Biochemist: Our target is an RRM domain-containing protein from Burkholderiaceae. What part of its surface does the binder cover?

Structural biologist: A patch made mostly of helices and loops, mixing charged side chains with aromatic and aliphatic ones. Every structure and outcome we discuss is computed, and none comes from a binding measurement.

Biochemist: The target sequence is: MGELWIGNVEADVTPEEIKAFLGKYGLPPFDAIQYVPGSGDRPAVILTYENIDADTLRTFQPRIHNLFWKNRSIVVQVVPTRSEN

The binder is an antibody Fv that starts as: VH: DVQLQESGPSLVKPSQTLSLTCSVTGDIGAVDNLSWIRKFPGNRLEYMGYVLDNGSEYYNPSLKSRISITRDTSKNQYYLDLNSVTTEDTATYYCANMGFDYWGQGTLVTVSA VL: DIVLTQSPATLSVTPGNSVSLSCRASQSVEALLHWYQQKSHESPRLLIKAASERASGIPSRFSGSGSGTDFTLSINSVETEDFGMYFCQQGVTDPNTFGGGTKLEIK

In silico complex, binder last:
């Protein structure tokens, strides 16, 4: 299980828009999404991948980090895990 | 509906550069980034690589520094250059989107003296 | 490189019967295992992504299962249009390697 953080995303972004965006860069589909208010006006989402590990997500992260999307430069980070499963 | 099509020479001599073009037509917004794959005689498939619009790139180490993948978004075209070819580069070459749900029809390139 | 071993190399089946195709990885590929069909004179067609998710437009008689190192593509009630080559591919580690394929042919 791994989690992907996407910060500075447009506040009204839908799960469908995120999936379409990720697919253009060859990222796998996520299993769950959580919306997290950012510091100030920079909202974020956390994407959960139940069957893909954090180390694997780190190989995908450079494909989309710092892209300009929906009038914002997004910040993409892999959420650190507590274990090495 | 989106269509991908490879074009280029079908015969290349050893030591030359193999140059192919992938053209995207139709719903071009469905395929923003492309990758290249080749199929050798005997049904062995090899992922060759990609270059994305944010500078992220991957080239298969089996191709070392012989490969270059580039794009011209104003023409909706993507290019593959493979330098210093040998007969071992004889294969059918495909372009595909990053999710692999759209593929070109493939073009057979024979490397022969 | 991760080696994907597909078995059997050739599978002969009478239309209407069901079959299973195996893909075994030399090390874990988690759930990032994809299945493709390639018919004669056609390009590859994505069937299953991420081990079990059918691609758009793929008939429900195709299903995928497995995780880690052992994966199966199942075709329930094979139709004449299903004959051809089937390939697996891992997406976890560069280079994203392919299996050697299984040829599905009419018995």
């Amino acid at each position: 299980m791994g989690e992907l953080w996407i910060g500075n995303v447009e506040a009204d972004v839908t799960p469908e828009e995120i999936k379409a965006f990720l697919g253009k860069y060859g990222l796998p589909p996520f299993d769950a999404i959580q919306y997290v208010p950012g510091s100030g006006d920079r909202p974020a989402v956390i994407l959960t991948y139940e069957n893909i590990d954090a180390d694997t997500l780190r190989t995908f992260q450079p494909r989309i980090h710092n892209l300009f999307w929906k009038n914002r430069s997004i910040v993409v980070q892999v959420v650190p895990t507590r274990s090495e499963n | 509906d989106v269509q991908l099509q490879e074009s280029g020479p079908s015969l290349v001599k050893p030591s030359q550069t193999l140059s192919l073009t992938c053209s995207v037509t139709g719903d071009i917004g469905a395929v923003d980034n492309l990758s290249w794959i080749r199929k050798f005689p005997g049904n062995r498939l090899e992922y060759m690589g990609y270059v994305l619009d944010n500078g992220s790139e991957y080239y298969n180490p089996s191709l070392k520094s012989r490969i270059s993948i580039t794009r011209d978004t104003s023409k909706n075209q993507y290019y593959l250059d493979l330098n210093s070819v040998t007969t071992e580069d004889t294969a059918t070459y495909y372009c595909a989107n990053m999710g692999f749900d759209y593929w070109g029809q493939g073009t057979l390139v024979t490397v022969s003296a | 490189d991760i080696v994907l071993t597909q078995s059997p190399a050739t599978l002969s089946v009478t239309p209407g019967n069901s079959v299973s195709l195996s893909c075994r990885a030399s090390q874990s590929v988690e759930a990032l295992l994809h299945w493709y069909q390639q018919k004669s004179h056609e390009s590859p067609r994505l069937l299953i992504k991420a081990a079990s998710e059918r691609a758009s437009g793929i008939p429900s008689r195709f299903s995928g299962s497995g995780s880690g190192t052992d994966f199966t593509l199942s075709i329930n009630s094979v139709e004449t249009e299903d004959f051809g080559m089937y390939f697996c591919q891992q997406g976890v580690t560069d280079p994203n390697t392919f299996g050697g394929g299984t040829k599905l042919e009419i018995k």

Numbering runs sequentially along each chain, without an antibody scheme. Where does each chain sit?

Structural biologist: VH lies over the target's Lys24, Tyr25 and Arg63. VL covers the target's Asn51 to Asp53 loop, along with Pro28, Thr56 and Phe60. I'll mark binder residues with VH or VL throughout.

Biochemist: What happens with VH G29D + VL A31I?

Structural biologist: That variant is predicted to bind better, so it becomes the current lead. In CDR-H1, VH Asp29 keeps the backbone hydrogen bond that glycine makes to target Lys24. In CDR-L1, VL Ile31 gives up alanine's backbone hydrogen bond with target Asn51 but rests against both Asn51 and Ile52. The added hydrophobic contact may help, as may an acid near the lysine, but the two swaps can't be credited separately.

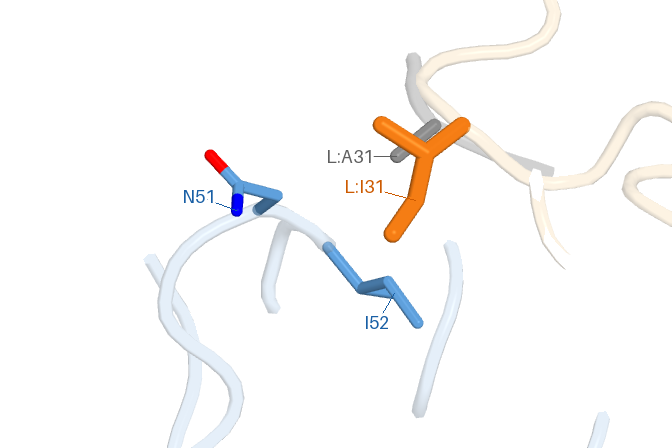
VL A31I beside target Asn51 and Ile52, with the old side chain gray, the new one orange and the target's residues blue. In every panel, a dashed line is a polar contact in that particular model; the text counts only contacts that most of the models share.

Biochemist: Building on that, what about VH N33S + Y50K?

Structural biologist: Predicted binding is far worse. In the current lead, VH Asn33 hydrogen-bonds to the backbone of target Lys24 and lies against Tyr25, while VH Tyr50, in CDR-H2, both leans on and hydrogen-bonds to target Arg63. The variant can't be placed reliably on the target, so there are no new contacts to interpret.

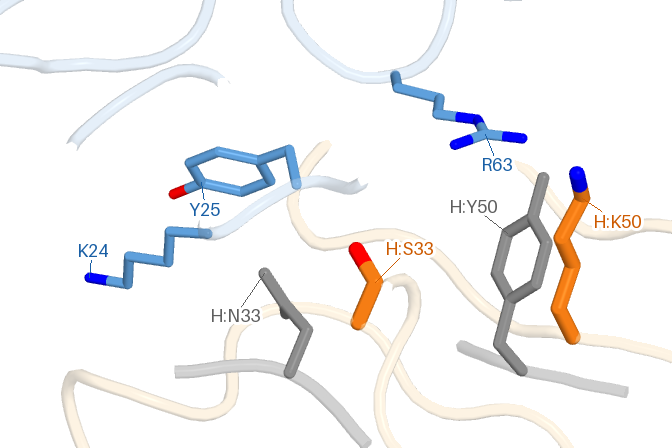
VH N33S + Y50K with target Lys24, Tyr25 and Arg63.

Biochemist: How does VL E30H fare?

Structural biologist: It is predicted to bind far worse. VL Glu30, in CDR-L1, fits against target Asp53 and Thr56, hydrogen-bonding to the Asp53 backbone and to Thr56. Histidine removes the pairing of two negative charges and keeps the Thr56 bond, but loses the backbone bond. That loss seems to outweigh even a new hydrogen bond from VL Val92 to target Thr59 and a salt bridge from VL Asp94 to target Arg63.

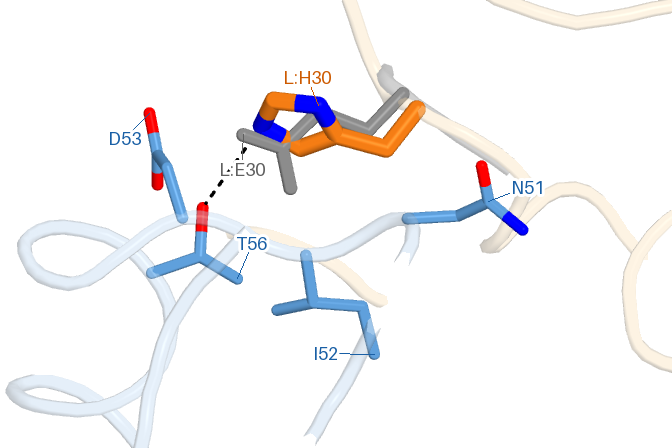
VL E30H with target Asn51, Ile52, Asp53 and Thr56.

Biochemist: And VH L52E + S56R, both in CDR-H2?

Structural biologist: The pair is predicted to bind worse. VH Ser56 only grazes target Pro62, whereas arginine hydrogen-bonds to the backbones of Pro62, Arg63 and His65. VH Glu52 touches target Tyr25 and Arg63, as leucine does. Other contacts appear too, but hydrogen bonds from VH Asp29 to target Lys24 and from VH Asp53 to target Tyr25 disappear, as does the contact of VH Tyr50 with target Arg63. Perhaps the new interactions displace more useful ones.

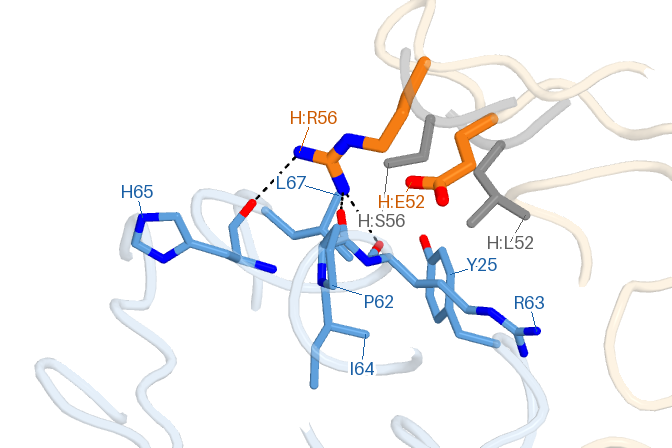
VH L52E + S56R with target Tyr25, Pro62, Arg63, Ile64, His65 and Leu67.

Biochemist: What does VL E30L do?

Structural biologist: It makes predicted binding far worse. Leucine still touches target Thr56, but both of glutamate's hydrogen bonds are gone, and VH Tyr50 comes away from target Arg63. I infer that this spot needs polar bonding that a hydrocarbon side chain can't supply.

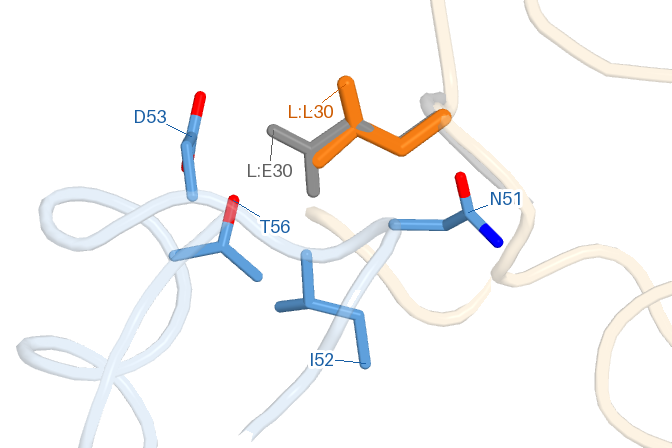
VL E30L with target Asn51, Ile52, Asp53 and Thr56.

Biochemist: What about VL G91Y, in CDR-L3?

Structural biologist: This one is predicted to bind better and joins the current lead. Glycine just brushes target Phe60, while tyrosine reaches Gly26 and Pro28 as well, though all three contacts are light. Meanwhile VL Glu30 gains contact with target Ile52, and VL Asp94 forms a salt bridge with target Arg63. The ring may fill spare room and settle the neighboring loops.

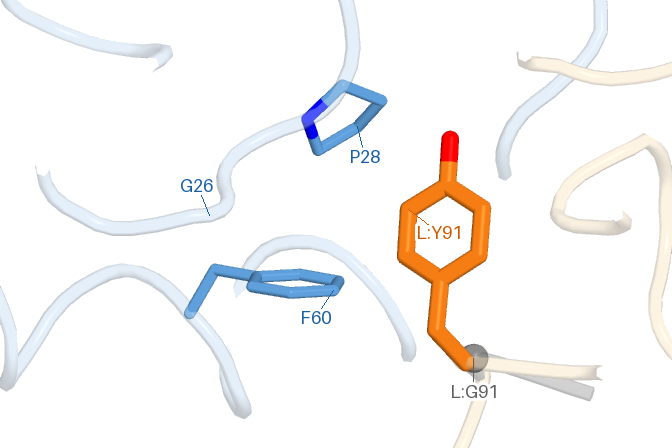
VL G91Y with target Gly26, Pro28 and Phe60.

Biochemist: How does VL E30Y + D94Y compare?

Structural biologist: Far worse, by the prediction. It replaces the glutamate that bonds to target Asp53 and Thr56 and the CDR-L3 aspartate that pairs with target Arg63. No dependable arrangement of the complex emerges, so I can't say what either tyrosine does.

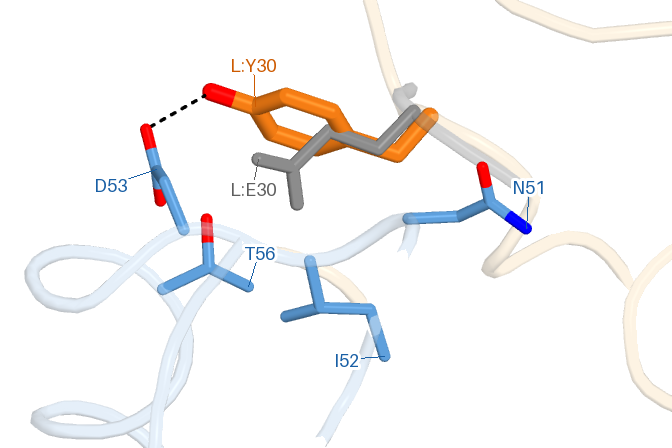
VL E30Y with target Asn51, Ile52, Asp53 and Thr56.

Biochemist: And VH N33Y + VL Y91L?

Structural biologist: That variant is predicted to bind worse. VH Tyr33 stays against target Tyr25 but lacks asparagine's bond to the Lys24 backbone. VL Leu91 skims target Phe60 and no longer reaches Gly26 or Pro28. Elsewhere, some backbone hydrogen bonds form while packing loosens, including that of VL Ile31 against target Ile52. Either swap could be responsible.

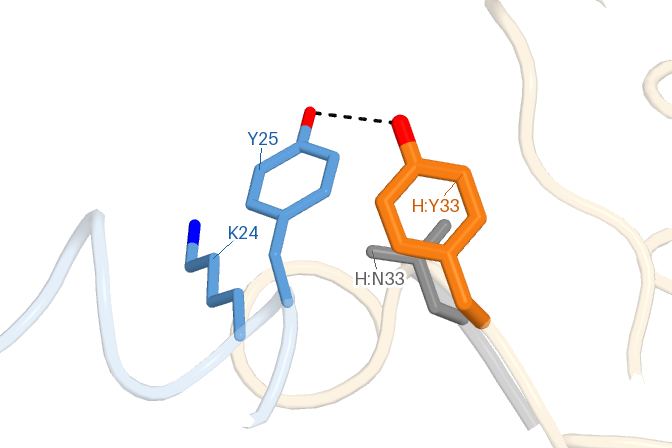
VH N33Y with target Lys24 and Tyr25.

Biochemist: What does VH Y50K do alone?

Structural biologist: Alone, it is predicted to bind far worse. An aromatic ring lying against target Arg63 gives way to a positive charge beside that positive side chain, so repulsion is a likely cause. VL Asp94 also loses its salt bridge to that arginine, and VH Asn54 its contact with target Leu67.

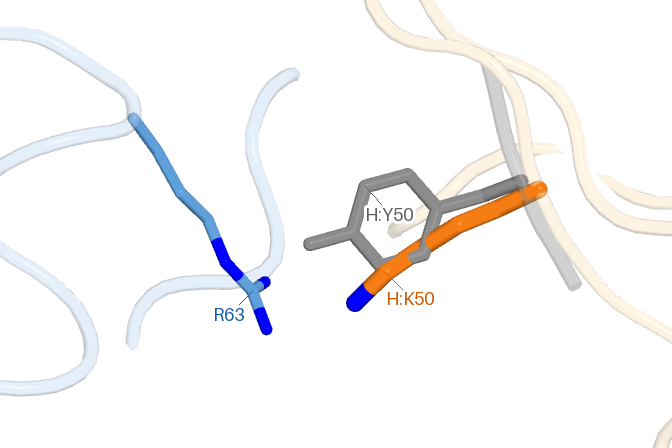
VH Y50K with target Arg63.

Biochemist: What about VH N33D?

Structural biologist: Binding is predicted to be worse. Aspartate has nearly asparagine's shape and still meets target Tyr25, but the bond to the Lys24 backbone is lost, plausibly because aspartate has no amide to donate it. VH Asp32 gains contacts with both target residues, while VH Asp53 lets go of target Tyr25 and VH Tyr50 of target Arg63.

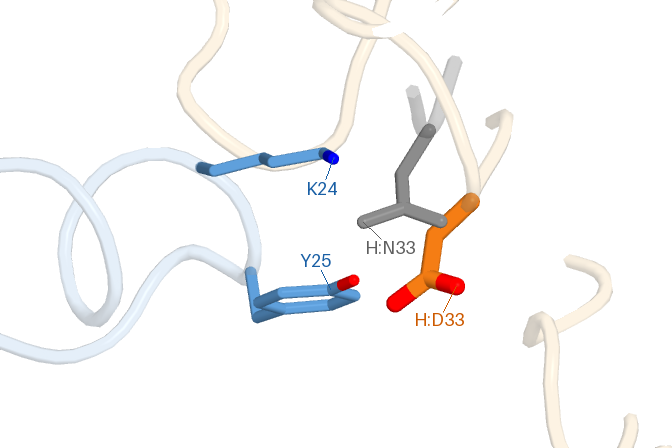
VH N33D with target Lys24 and Tyr25.

Biochemist: And VH Y50Q?

Structural biologist: It is predicted to bind worse, though the drop is smaller than with lysine. Glutamine hardly reaches target Arg63, and the VL Asp94 salt bridge goes, despite some added packing elsewhere. This suggests that losing the ring has a cost of its own and that a positive charge adds to it.

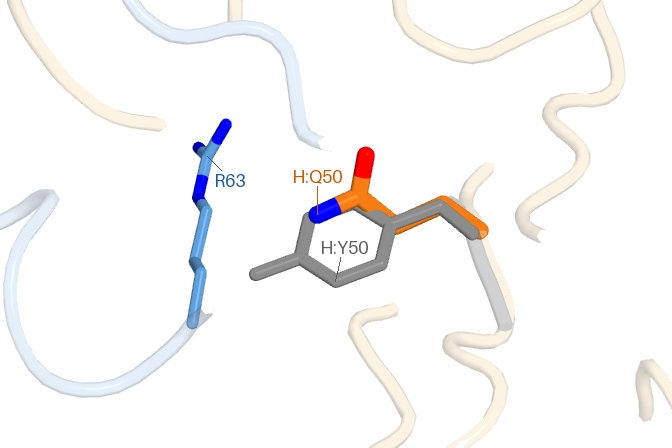
VH Y50Q with target Arg63.

Biochemist: What comes of VH Y50K + VL E30S?

Structural biologist: The prediction is far worse binding. The swaps remove the ring against target Arg63 and the glutamate bonded to target Asp53 and Thr56. The modelled complex is too uncertain to show new contacts, and since the lysine is damaging alone, serine's share is unknown.

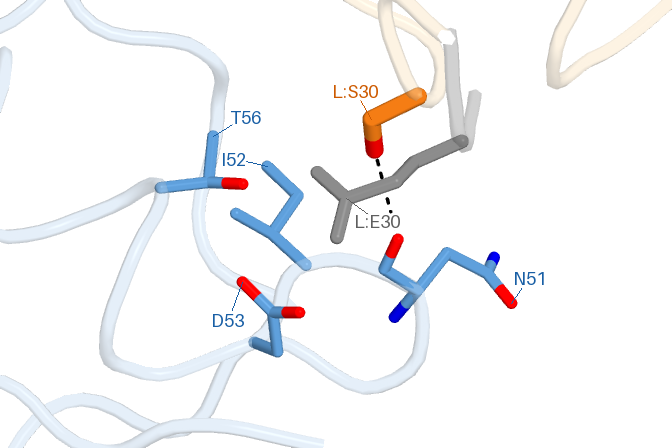
VL E30S with target Asn51, Ile52, Asp53 and Thr56.

Biochemist: How about VH D32P, in CDR-H1?

Structural biologist: It is predicted to bind better, and the current lead takes it up. VH Asp32 makes a salt bridge with target Lys24, whereas proline nestles against both Lys24 and Tyr25. The salt bridge from VL Asp94 to target Arg63 also goes. Exposed salt bridges often contribute little, so nonpolar contact and perhaps a stiffer loop may be worth more here.

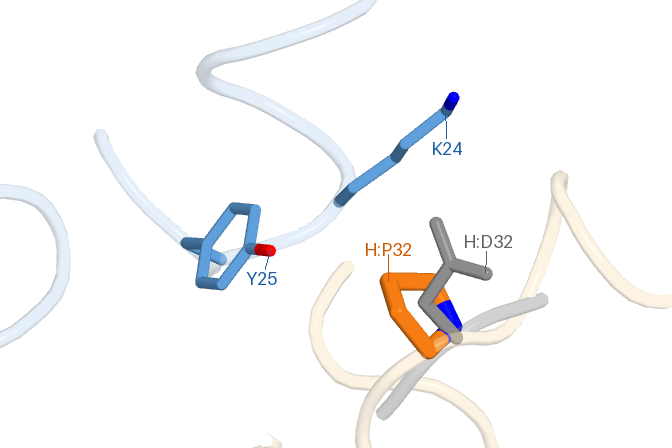
VH D32P with target Lys24 and Tyr25.

Biochemist: What does VL D94G do?

Structural biologist: The variant is predicted to bind worse. In the current lead VL Asp94 only brushes target Arg63, and glycine makes no lasting contact. VL Glu30 also slips off target Ile52. These small changes don't explain the result well, though glycine might loosen CDR-L3.

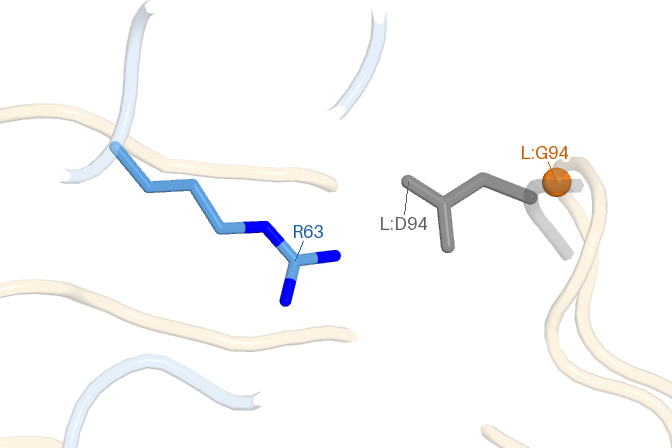
VL D94G with target Arg63.

Biochemist: And VL E30I + Y91V?

Structural biologist: Together they are predicted to bind far worse. VL Ile30 touches only target Thr56, without glutamate's hydrogen bonds. VL Tyr91 sits against target Phe60 in the current lead, but valine scarcely reaches it, and VL Ala50 loses contact with target Pro29. The picture resembles VL E30L, although both swaps may contribute.

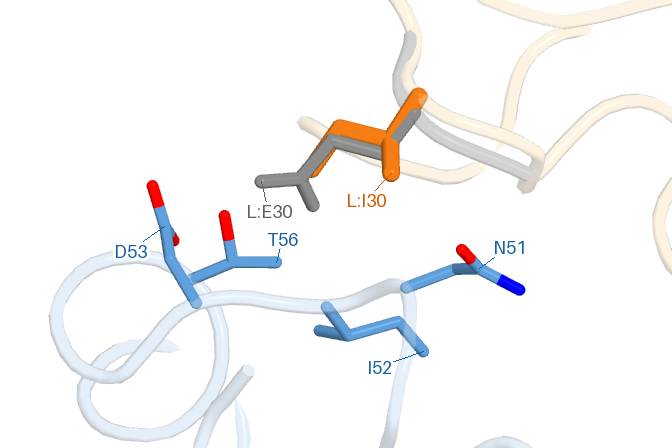
VL E30I with target Asn51, Ile52, Asp53 and Thr56.

Biochemist: Which design is best overall?

Structural biologist: The one carrying VH G29D + D32P and VL A31I + G91Y. It is predicted to bind far better than the start, with a confidently modelled interface. Its sequence is: VH: DVQLQESGPSLVKPSQTLSLTCSVTGDIDAVPNLSWIRKFPGNRLEYMGYVLDNGSEYYNPSLKSRISITRDTSKNQYYLDLNSVTTEDTATYYCANMGFDYWGQGTLVTVSA VL: DIVLTQSPATLSVTPGNSVSLSCRASQSVEILLHWYQQKSHESPRLLIKAASERASGIPSRFSGSGSGTDFTLSINSVETEDFGMYFCQQYVTDPNTFGGGTKLEIK

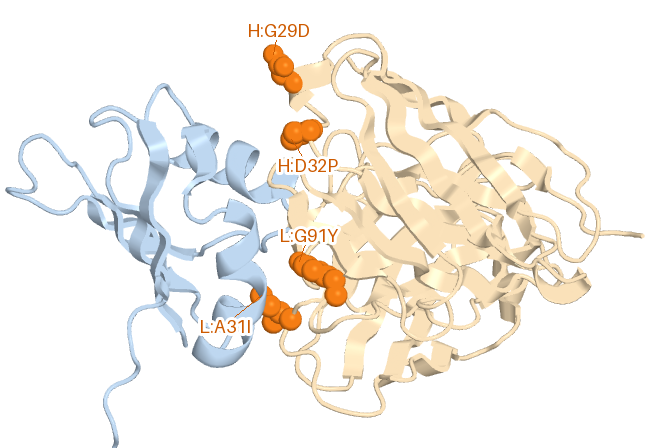
The whole final complex, with the target pale blue, the binder pale orange and the side chains that differ from the start as orange spheres.

Biochemist: So what does this target want from a binder?

Structural biologist: The predictions favor glutamate at VL 30, bonding to target Thr56 and the Asp53 backbone despite the nearby like charge. They favor asparagine at VH 33 for the target's Lys24 backbone, and a tyrosine ring at VH 50 against target Arg63.

Around those anchors they favor close packing: proline at VH 32 against target Lys24 and Tyr25, and tyrosine at VL 91 against target Phe60. Isoleucine at VL 31 fits that pattern, though its effect isn't separated from that of aspartate at VH 29. Aspartate is preferred to glycine at VL 94, for unclear reasons.

They disfavor a positive charge at VH 50, histidine or leucine at VL 30, and side chains at VH 33 that give up the backbone hydrogen bond. Extra contacts elsewhere don't appear to make up for disturbing those anchors.